Interviewer: The target is a protein tyrosine phosphatase from unclassified Candidatus Margulisiibacteriota: MLDLHSHILPGLDDGPQTEAESITMIKCMDKLGFKHIVASPHYIQGLYENSSDIVSSAVKNIWSRFEENNISTQIISANEVFIDSVFNDSGEMADFHVCGRKCPFILLEAPFNSFMIETLYNIIFELTNKQVKVILVHPERSMELVRHFHLFEELVARDVKLQVNLMSLIGAYGNHSRMVAEKLLEENMVFGIGSDIHTVKQAAHDIPKALIRINELIGEVRLSLMMKNAKEELGVCS

The starting minibinder is: GAEMQLRLDQIAGEVDEARRAMKWIRHQAKKRGRPGRKERRKLRYVRRVIRRLIAEVEADYLPSPRGRELLAQLEELLQ

Computed backbone of the complex, before any changes:
Amino acid sequence: MLDLHSHILPGLDDGPQTEAESITMIKCMDKLGFKHIVASPHYIQGLYENSSDIVSSAVKNIWSRFEENNISTQIISANEVFIDSVFNDSGEMADFHVCGRKCPFILLEAPFNSFMIETLYNIIFELTNKQVKVILVHPERSMELVRHFHLFEELVARDVKLQVNLMSLIGAYGNHSRMVAEKLLEENMVFGIGSDIHTVKQAAHDIPKALIRINELIGEVRLSLMMKNAKEELGVCS
Amino acid sequence: GAEMQLRLDQIAGEVDEARRAMKWIRHQAKKRGRPGRKERRKLRYVRRVIRRLIAEVEADYLPSPRGRELLAQLEELLQ
């Protein structure tokens, strides 16, 4: 399985603060069958300034622990980039890690509260002009998008890829986020799923429950096809 | 109504994110022995988010017991 969205790198953000916690989380995901995990620490100007080199170094460091821990999972470097942090003061893309080995994807986070949808459309347009594709992370958690479901159709029409959080399916973010996540999955609008794990408890207890729920909702065949297509677009082999 | 509960769910999530951010900043400061310029700037960022959430809860959600509980949590984080 492919996890498109996680906070597993130690000390970079509000995820694990120690290497031991990070390794424990990754072992939980490996046991569940996640053989590819996108490590996407926050990029938020003024708070989490995890540059591309910081992320790459952290991935290399944690990966050096995998053999002794019997971990077969592959880690893909990325950032979860908050919408106001995509461009620096000079108008160039900030120094975050893009996702994908052939075509660059940005994992983009919209605000939870209401915002002007034109702001998101303008950023998507600028990124498209730079030949960067967009994965919009956990859009079922955004109040603007939850209130106006037709906006998801408009985003998909703009070639925006939707990443749904697994934990939305067990109500971790409230009933509205669960209902929207379920609807997006049932209507086949989802590019891929993400754990968005920050803690050992989430990896060990919440993700297993959420995997049961997604299999009940869409079945193993649709889930497997979704993950195969996402791996192909990201250039992730095997 | 239903819309109030949606926003309160989101505010609860933002409280959790602020708490985790404060925890992370404290860990960074421990490694240095005391908060430096970078940690103080990050604390100002998180406190600004917390104060904005407080203002929203005070303006729109105080009649709700859940809103009052979230306000107490936000105020605790500012201490």

Designer: Every structure and binding effect here is a computed prediction; none of these binders has been made or tested.

Interviewer: In the first trial, is the binder's R20T variant predicted to bind worse than the starting design?

Designer: Yes, far worse. R20, on the first helix, lies against the target's D14 and H198 and forms a salt bridge with D14. Threonine is short and uncharged, which probably explains why the variant has no reliable docked position.

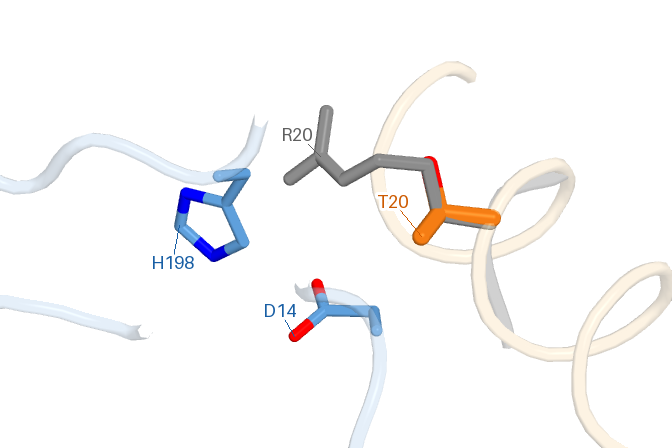
R20T overlaid on the earlier pose near D14 and H198, with the old side chain gray, the new one orange and target residues blue. In every panel, a dashed line is a polar contact in that particular model; only those that persist from model to model count as bonds in the text.

Interviewer: Would E3A/E17L strengthen the modelled grip?

Designer: No, it weakens it greatly. Both first-helix glutamates lose salt bridges, E3 with the target's R147 and E17 with its R141, although leucine still touches target F112. The binder's Q10 also loses its hydrogen bond to the R141 backbone. Charge pairing may matter, but this trial cannot separate the substitutions.

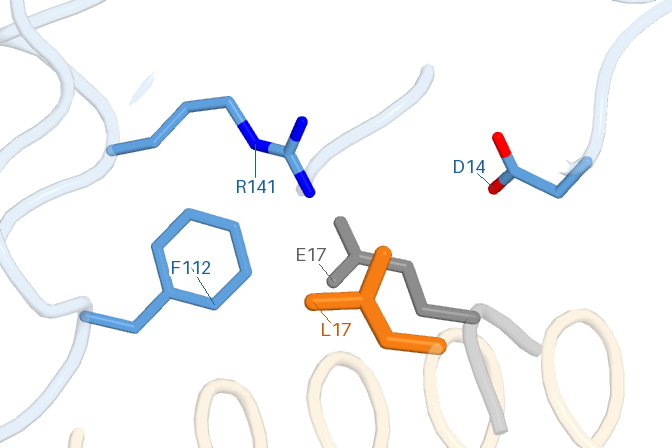
E17L with target D14, F112 and R141.

Interviewer: So if I introduce W24K, does predicted binding go down?

Designer: Yes, sharply, leaving no dependable pose. W24, further along the first helix, rests against the target's loop residues L12, D13 and Y48 and hydrogen-bonds to its G11 backbone. A thin, charged lysine presumably cannot replace that broad ring surface.

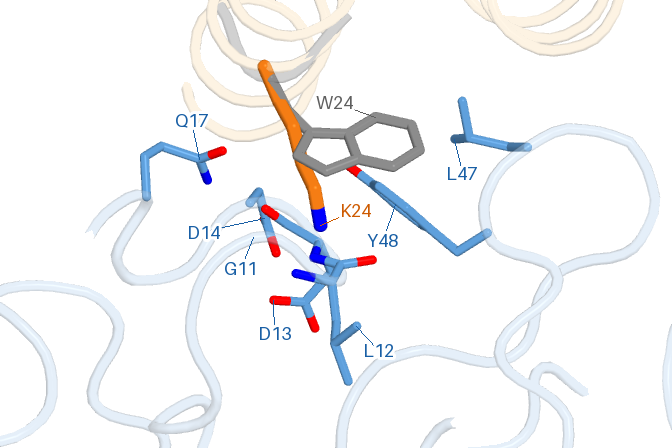
W24K overlaid on the earlier pose near target G11, L12, D13 and Y48.

Interviewer: Is W24Q an upgrade or a downgrade?

Designer: A large predicted downgrade, again without a trustworthy pose. Glutamine can donate a hydrogen bond, as tryptophan does, so that ability alone seems insufficient here.

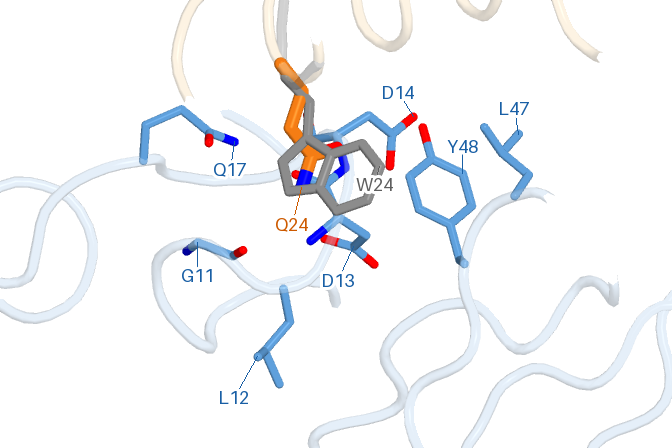
W24Q overlaid on the earlier pose near target G11, L12, D13 and Y48.

Interviewer: Would W24Y/I25L be a gain or a loss?

Designer: A heavy predicted loss, and the variant's placement is uncertain. Tyrosine keeps a ring but adds a hydroxyl, while the binder's I25 originally only grazes target L47. The hydroxyl might fit poorly, or leucine might disturb the helix's seating; neither is isolated.

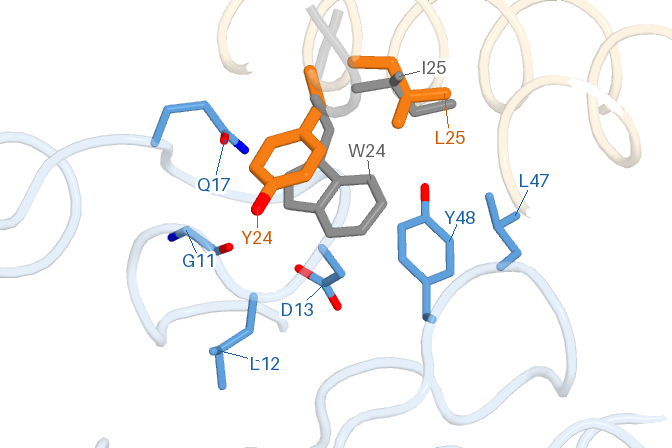
W24Y/I25L overlaid on the earlier pose near target L12, D13, L47 and Y48.

Interviewer: Is L6S expected to bind worse than the best design so far?

Designer: Yes, much worse. L6, early in the first helix, nestles against the target's M143, V146 and H176. With small, polar serine, no convincing complex emerges, suggesting that this patch needs hydrophobic cover.

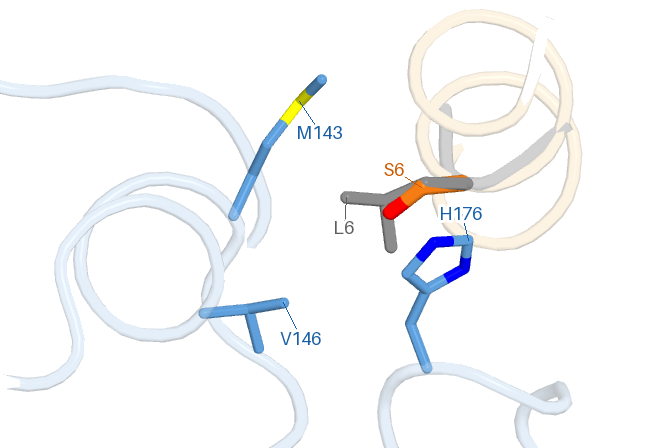
L6S overlaid on the earlier pose near target M143, V146 and H176.

Interviewer: Would A2V strengthen the grip?

Designer: No, predicted binding stays roughly where it was. At the binder's tip, alanine just brushes target H176, and valine makes fuller contact. That extra surface apparently adds little, so A2 stays.

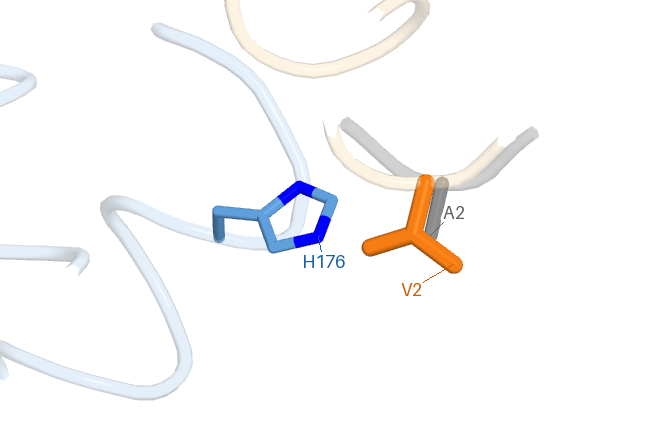
A2V with target H176.

Interviewer: If I introduce E56S, does binding go down?

Designer: No, it holds steady in the prediction, and E56 stays. Neither side chain at this second-helix position consistently touches the target. Elsewhere, the binder's R7 leaves target N113 and nears the like-charged R147, while binder D9 and Q10 lose contacts, all without evident cost.

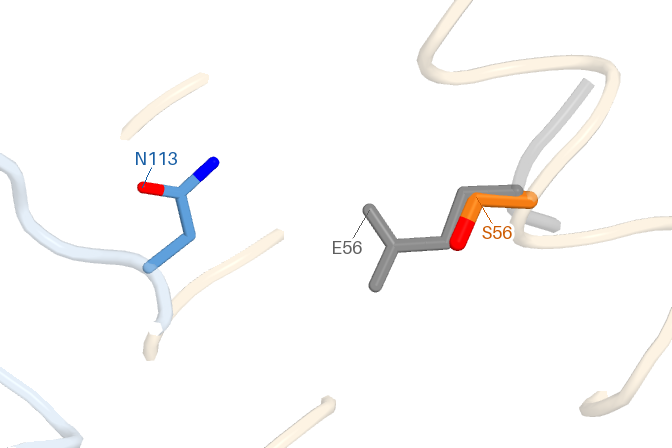
E56S with target N113.

Interviewer: Is E17K an upgrade or a downgrade?

Designer: A large predicted downgrade. The binder's E17 sits near the target's like-charged E109, and lysine turns that into a salt bridge. But it gives up target R141 and F112, and the binder's Q10 again loses the R141 backbone. The new pairing seems a poor trade for the old contacts.

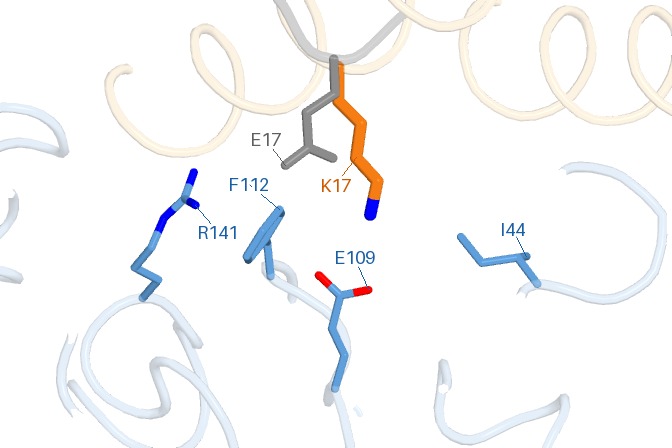
E17K with target E109, F112 and R141.

Interviewer: Would K42R be a gain or a loss?

Designer: Neither one, as predicted. On the second helix, both side chains lie along target L47, and arginine adds a hydrogen bond to its backbone. That brings no clear benefit, so the starting design remains the best so far.

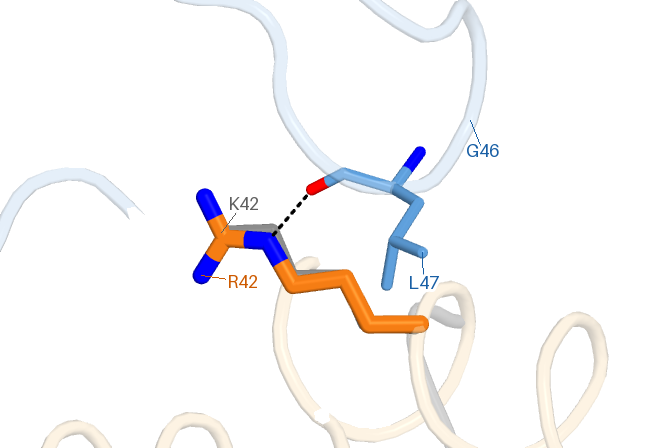
K42R with target G46 and L47.

Interviewer: Is E3F predicted to bind worse?

Designer: No, they're comparable, and E3 stays. Phenylalanine gives up the salt bridge to target R147 but leans against that arginine instead. Either the ring compensates or the bridge matters little.

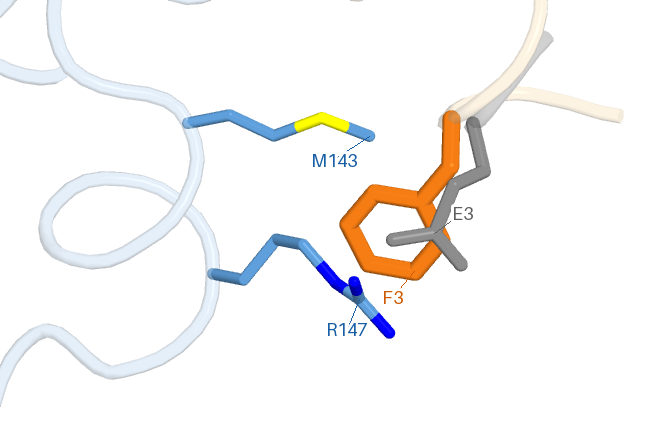
E3F with target M143 and R147.

Interviewer: Would Y45F strengthen the grip?

Designer: No, modelled binding is about the same, so Y45 stays. This second-helix tyrosine covers the target's I44, G46 and L47. Phenylalanine loses only I44, suggesting that the hydroxyl is dispensable.

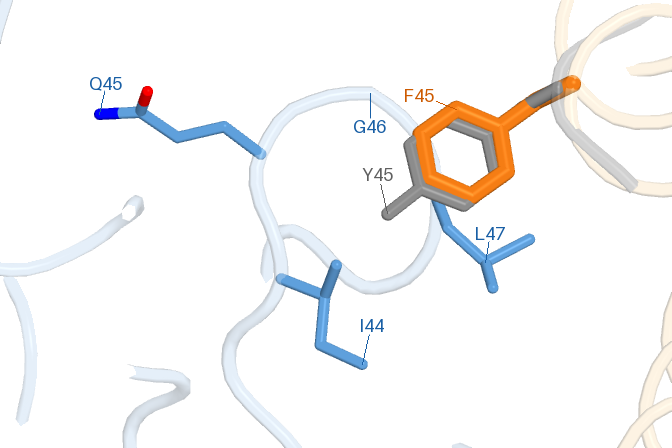
Y45F with target I44, G46 and L47.

Interviewer: If I introduce A21M, does binding go down?

Designer: Yes, it is predicted to drop. A21, on the first helix, skims the target's D14 and Y48. Methionine reaches target L47 and Y48, but the binder's Y45 and V46 lose contacts with that loop, and its Q10 loses the R141 backbone bond. The added bulk may displace its neighbors.

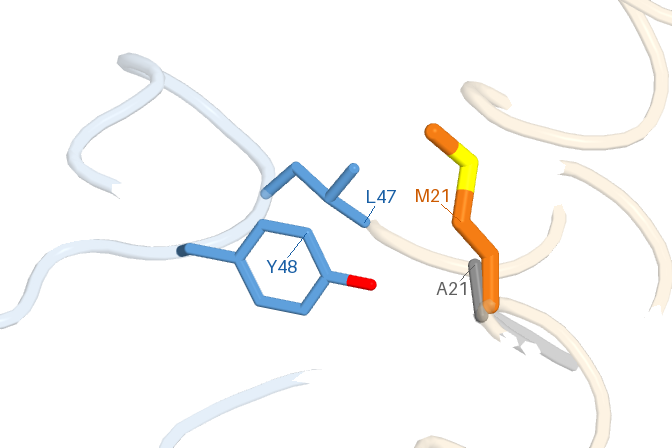
A21M with target L47 and Y48.

Interviewer: Is R20I an upgrade or a downgrade?

Designer: A severe predicted downgrade, with no credible pose. Like threonine, isoleucine branches near the backbone and cannot form the salt bridge with target D14. Hydrophobic bulk seems no replacement for arginine's reach and charge.

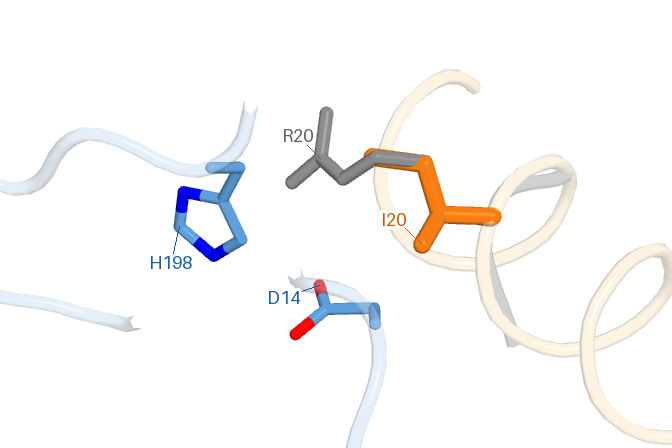
R20I overlaid on the earlier pose near target D14 and H198.

Interviewer: Would E3A/A21M be a gain or a loss?

Designer: A predicted loss. Alanine leaves target R147, which the binder's L6 now touches. Methionine again meets target L47 and Y48 while other contacts slip, including the bond from binder Q10 to target R141. A21M alone fares similarly, so it could account for the decline.

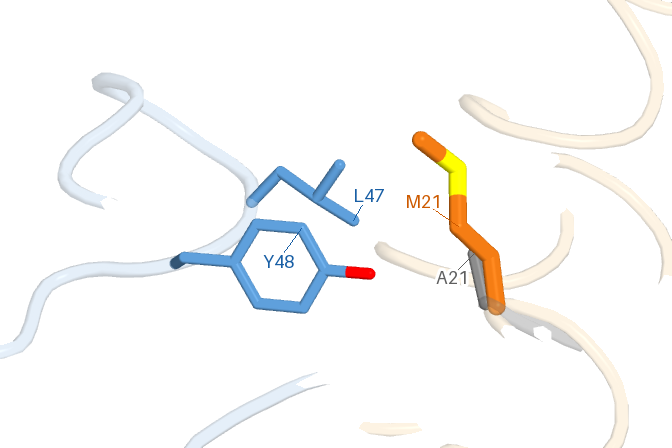
A21M with target L47 and Y48.

Interviewer: Is W24F worse at binding than the best design so far?

Designer: No, it's predicted to be better, and it is carried forward. Phenylalanine gives up the hydrogen bond to target G11, keeps L12, D13 and Y48, and adds target Q17. Given the lysine, glutamine and tyrosine variants, I infer that a well-fitting nonpolar ring matters more than hydrogen bonding here.

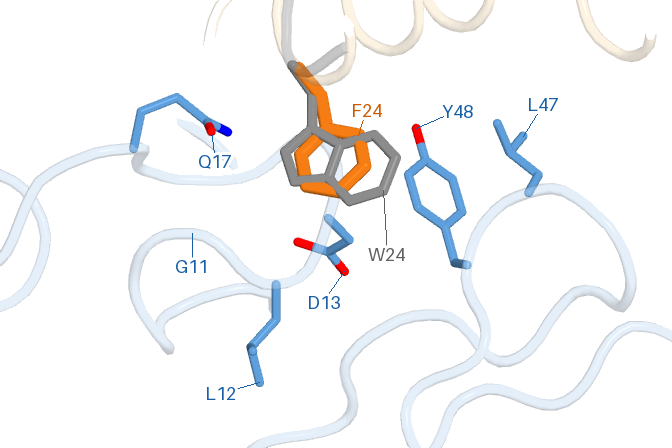
W24F with target G11, L12, D13, Q17 and Y48.

Interviewer: On that design, would E17S/F24L strengthen the grip?

Designer: No, the predicted grip weakens greatly, so both are dropped. Serine loses target F112 and scarcely reaches D14. Leucine touches target G11, D13 and Q17 but loses L12 and Y48, and the binder's R20 slips off target H198. Either smaller side chain could be responsible.

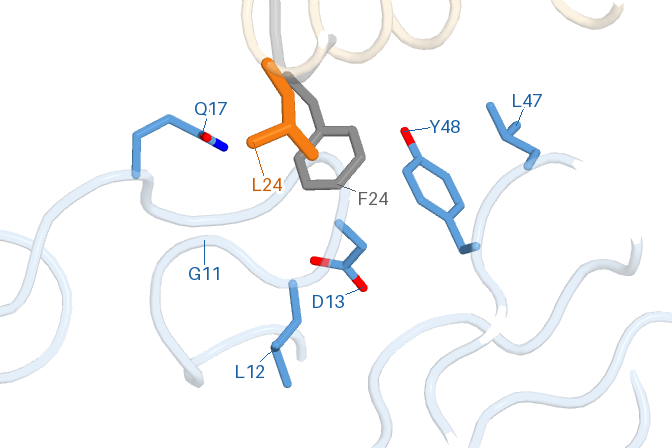
F24L with target G11, L12, D13, Q17 and Y48.

Interviewer: If I introduce H27N/K42R, does binding go down?

Designer: No, predicted binding goes up, and both are kept. Late in the first helix, asparagine preserves histidine's contact with target Q17 and adds a hydrogen bond. Arginine again bonds to the target's L47 backbone. K42R alone was neutral, which points toward H27N, but that trial had W24, and H27N is never tried alone.

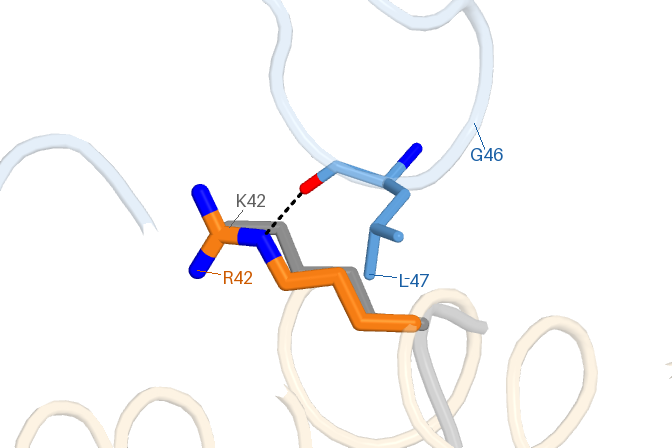
K42R with target G46 and L47.

Interviewer: Which design is best overall?

Designer: W24F/H27N/K42R, which has a confidently modelled interface and is predicted to bind better than the start: GAEMQLRLDQIAGEVDEARRAMKFIRNQAKKRGRPGRKERRRLRYVRRVIRRLIAEVEADYLPSPRGRELLAQLEELLQ

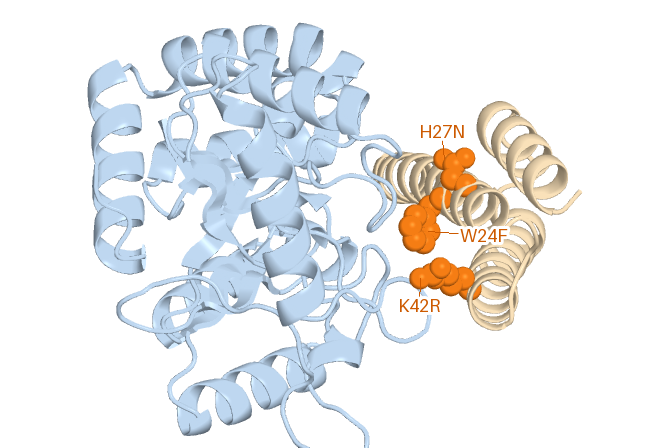
The final complex, with the target pale blue, the binder pale orange and the substituted side chains as orange spheres.

Interviewer: What does this target want from a binder?

Designer: The predictions favor a first helix with hydrophobic leucine at 6 for the target's M143 patch, glutamate at 17 for its R141 and F112, arginine at 20 for its D14, and phenylalanine at 24 against its L12 and Y48. The binder's Q10 bonds to the target's R141 backbone, a link missing in several weaker variants.

They also favor N27 and R42 together, hydrogen-bonding to target Q17 and L47. The second helix covers that L47 loop with V46 and either aromatic tried at 45, while its R41 pairs with target E49. Binder positions 2, 3 and 56 look tolerant.

The predictions argue against serine at 6, charge reversal at 17, short uncharged residues at 20, flexible polar ones at 24 and extra bulk at 21. An added contact is not expected to help if it displaces those already holding the interface.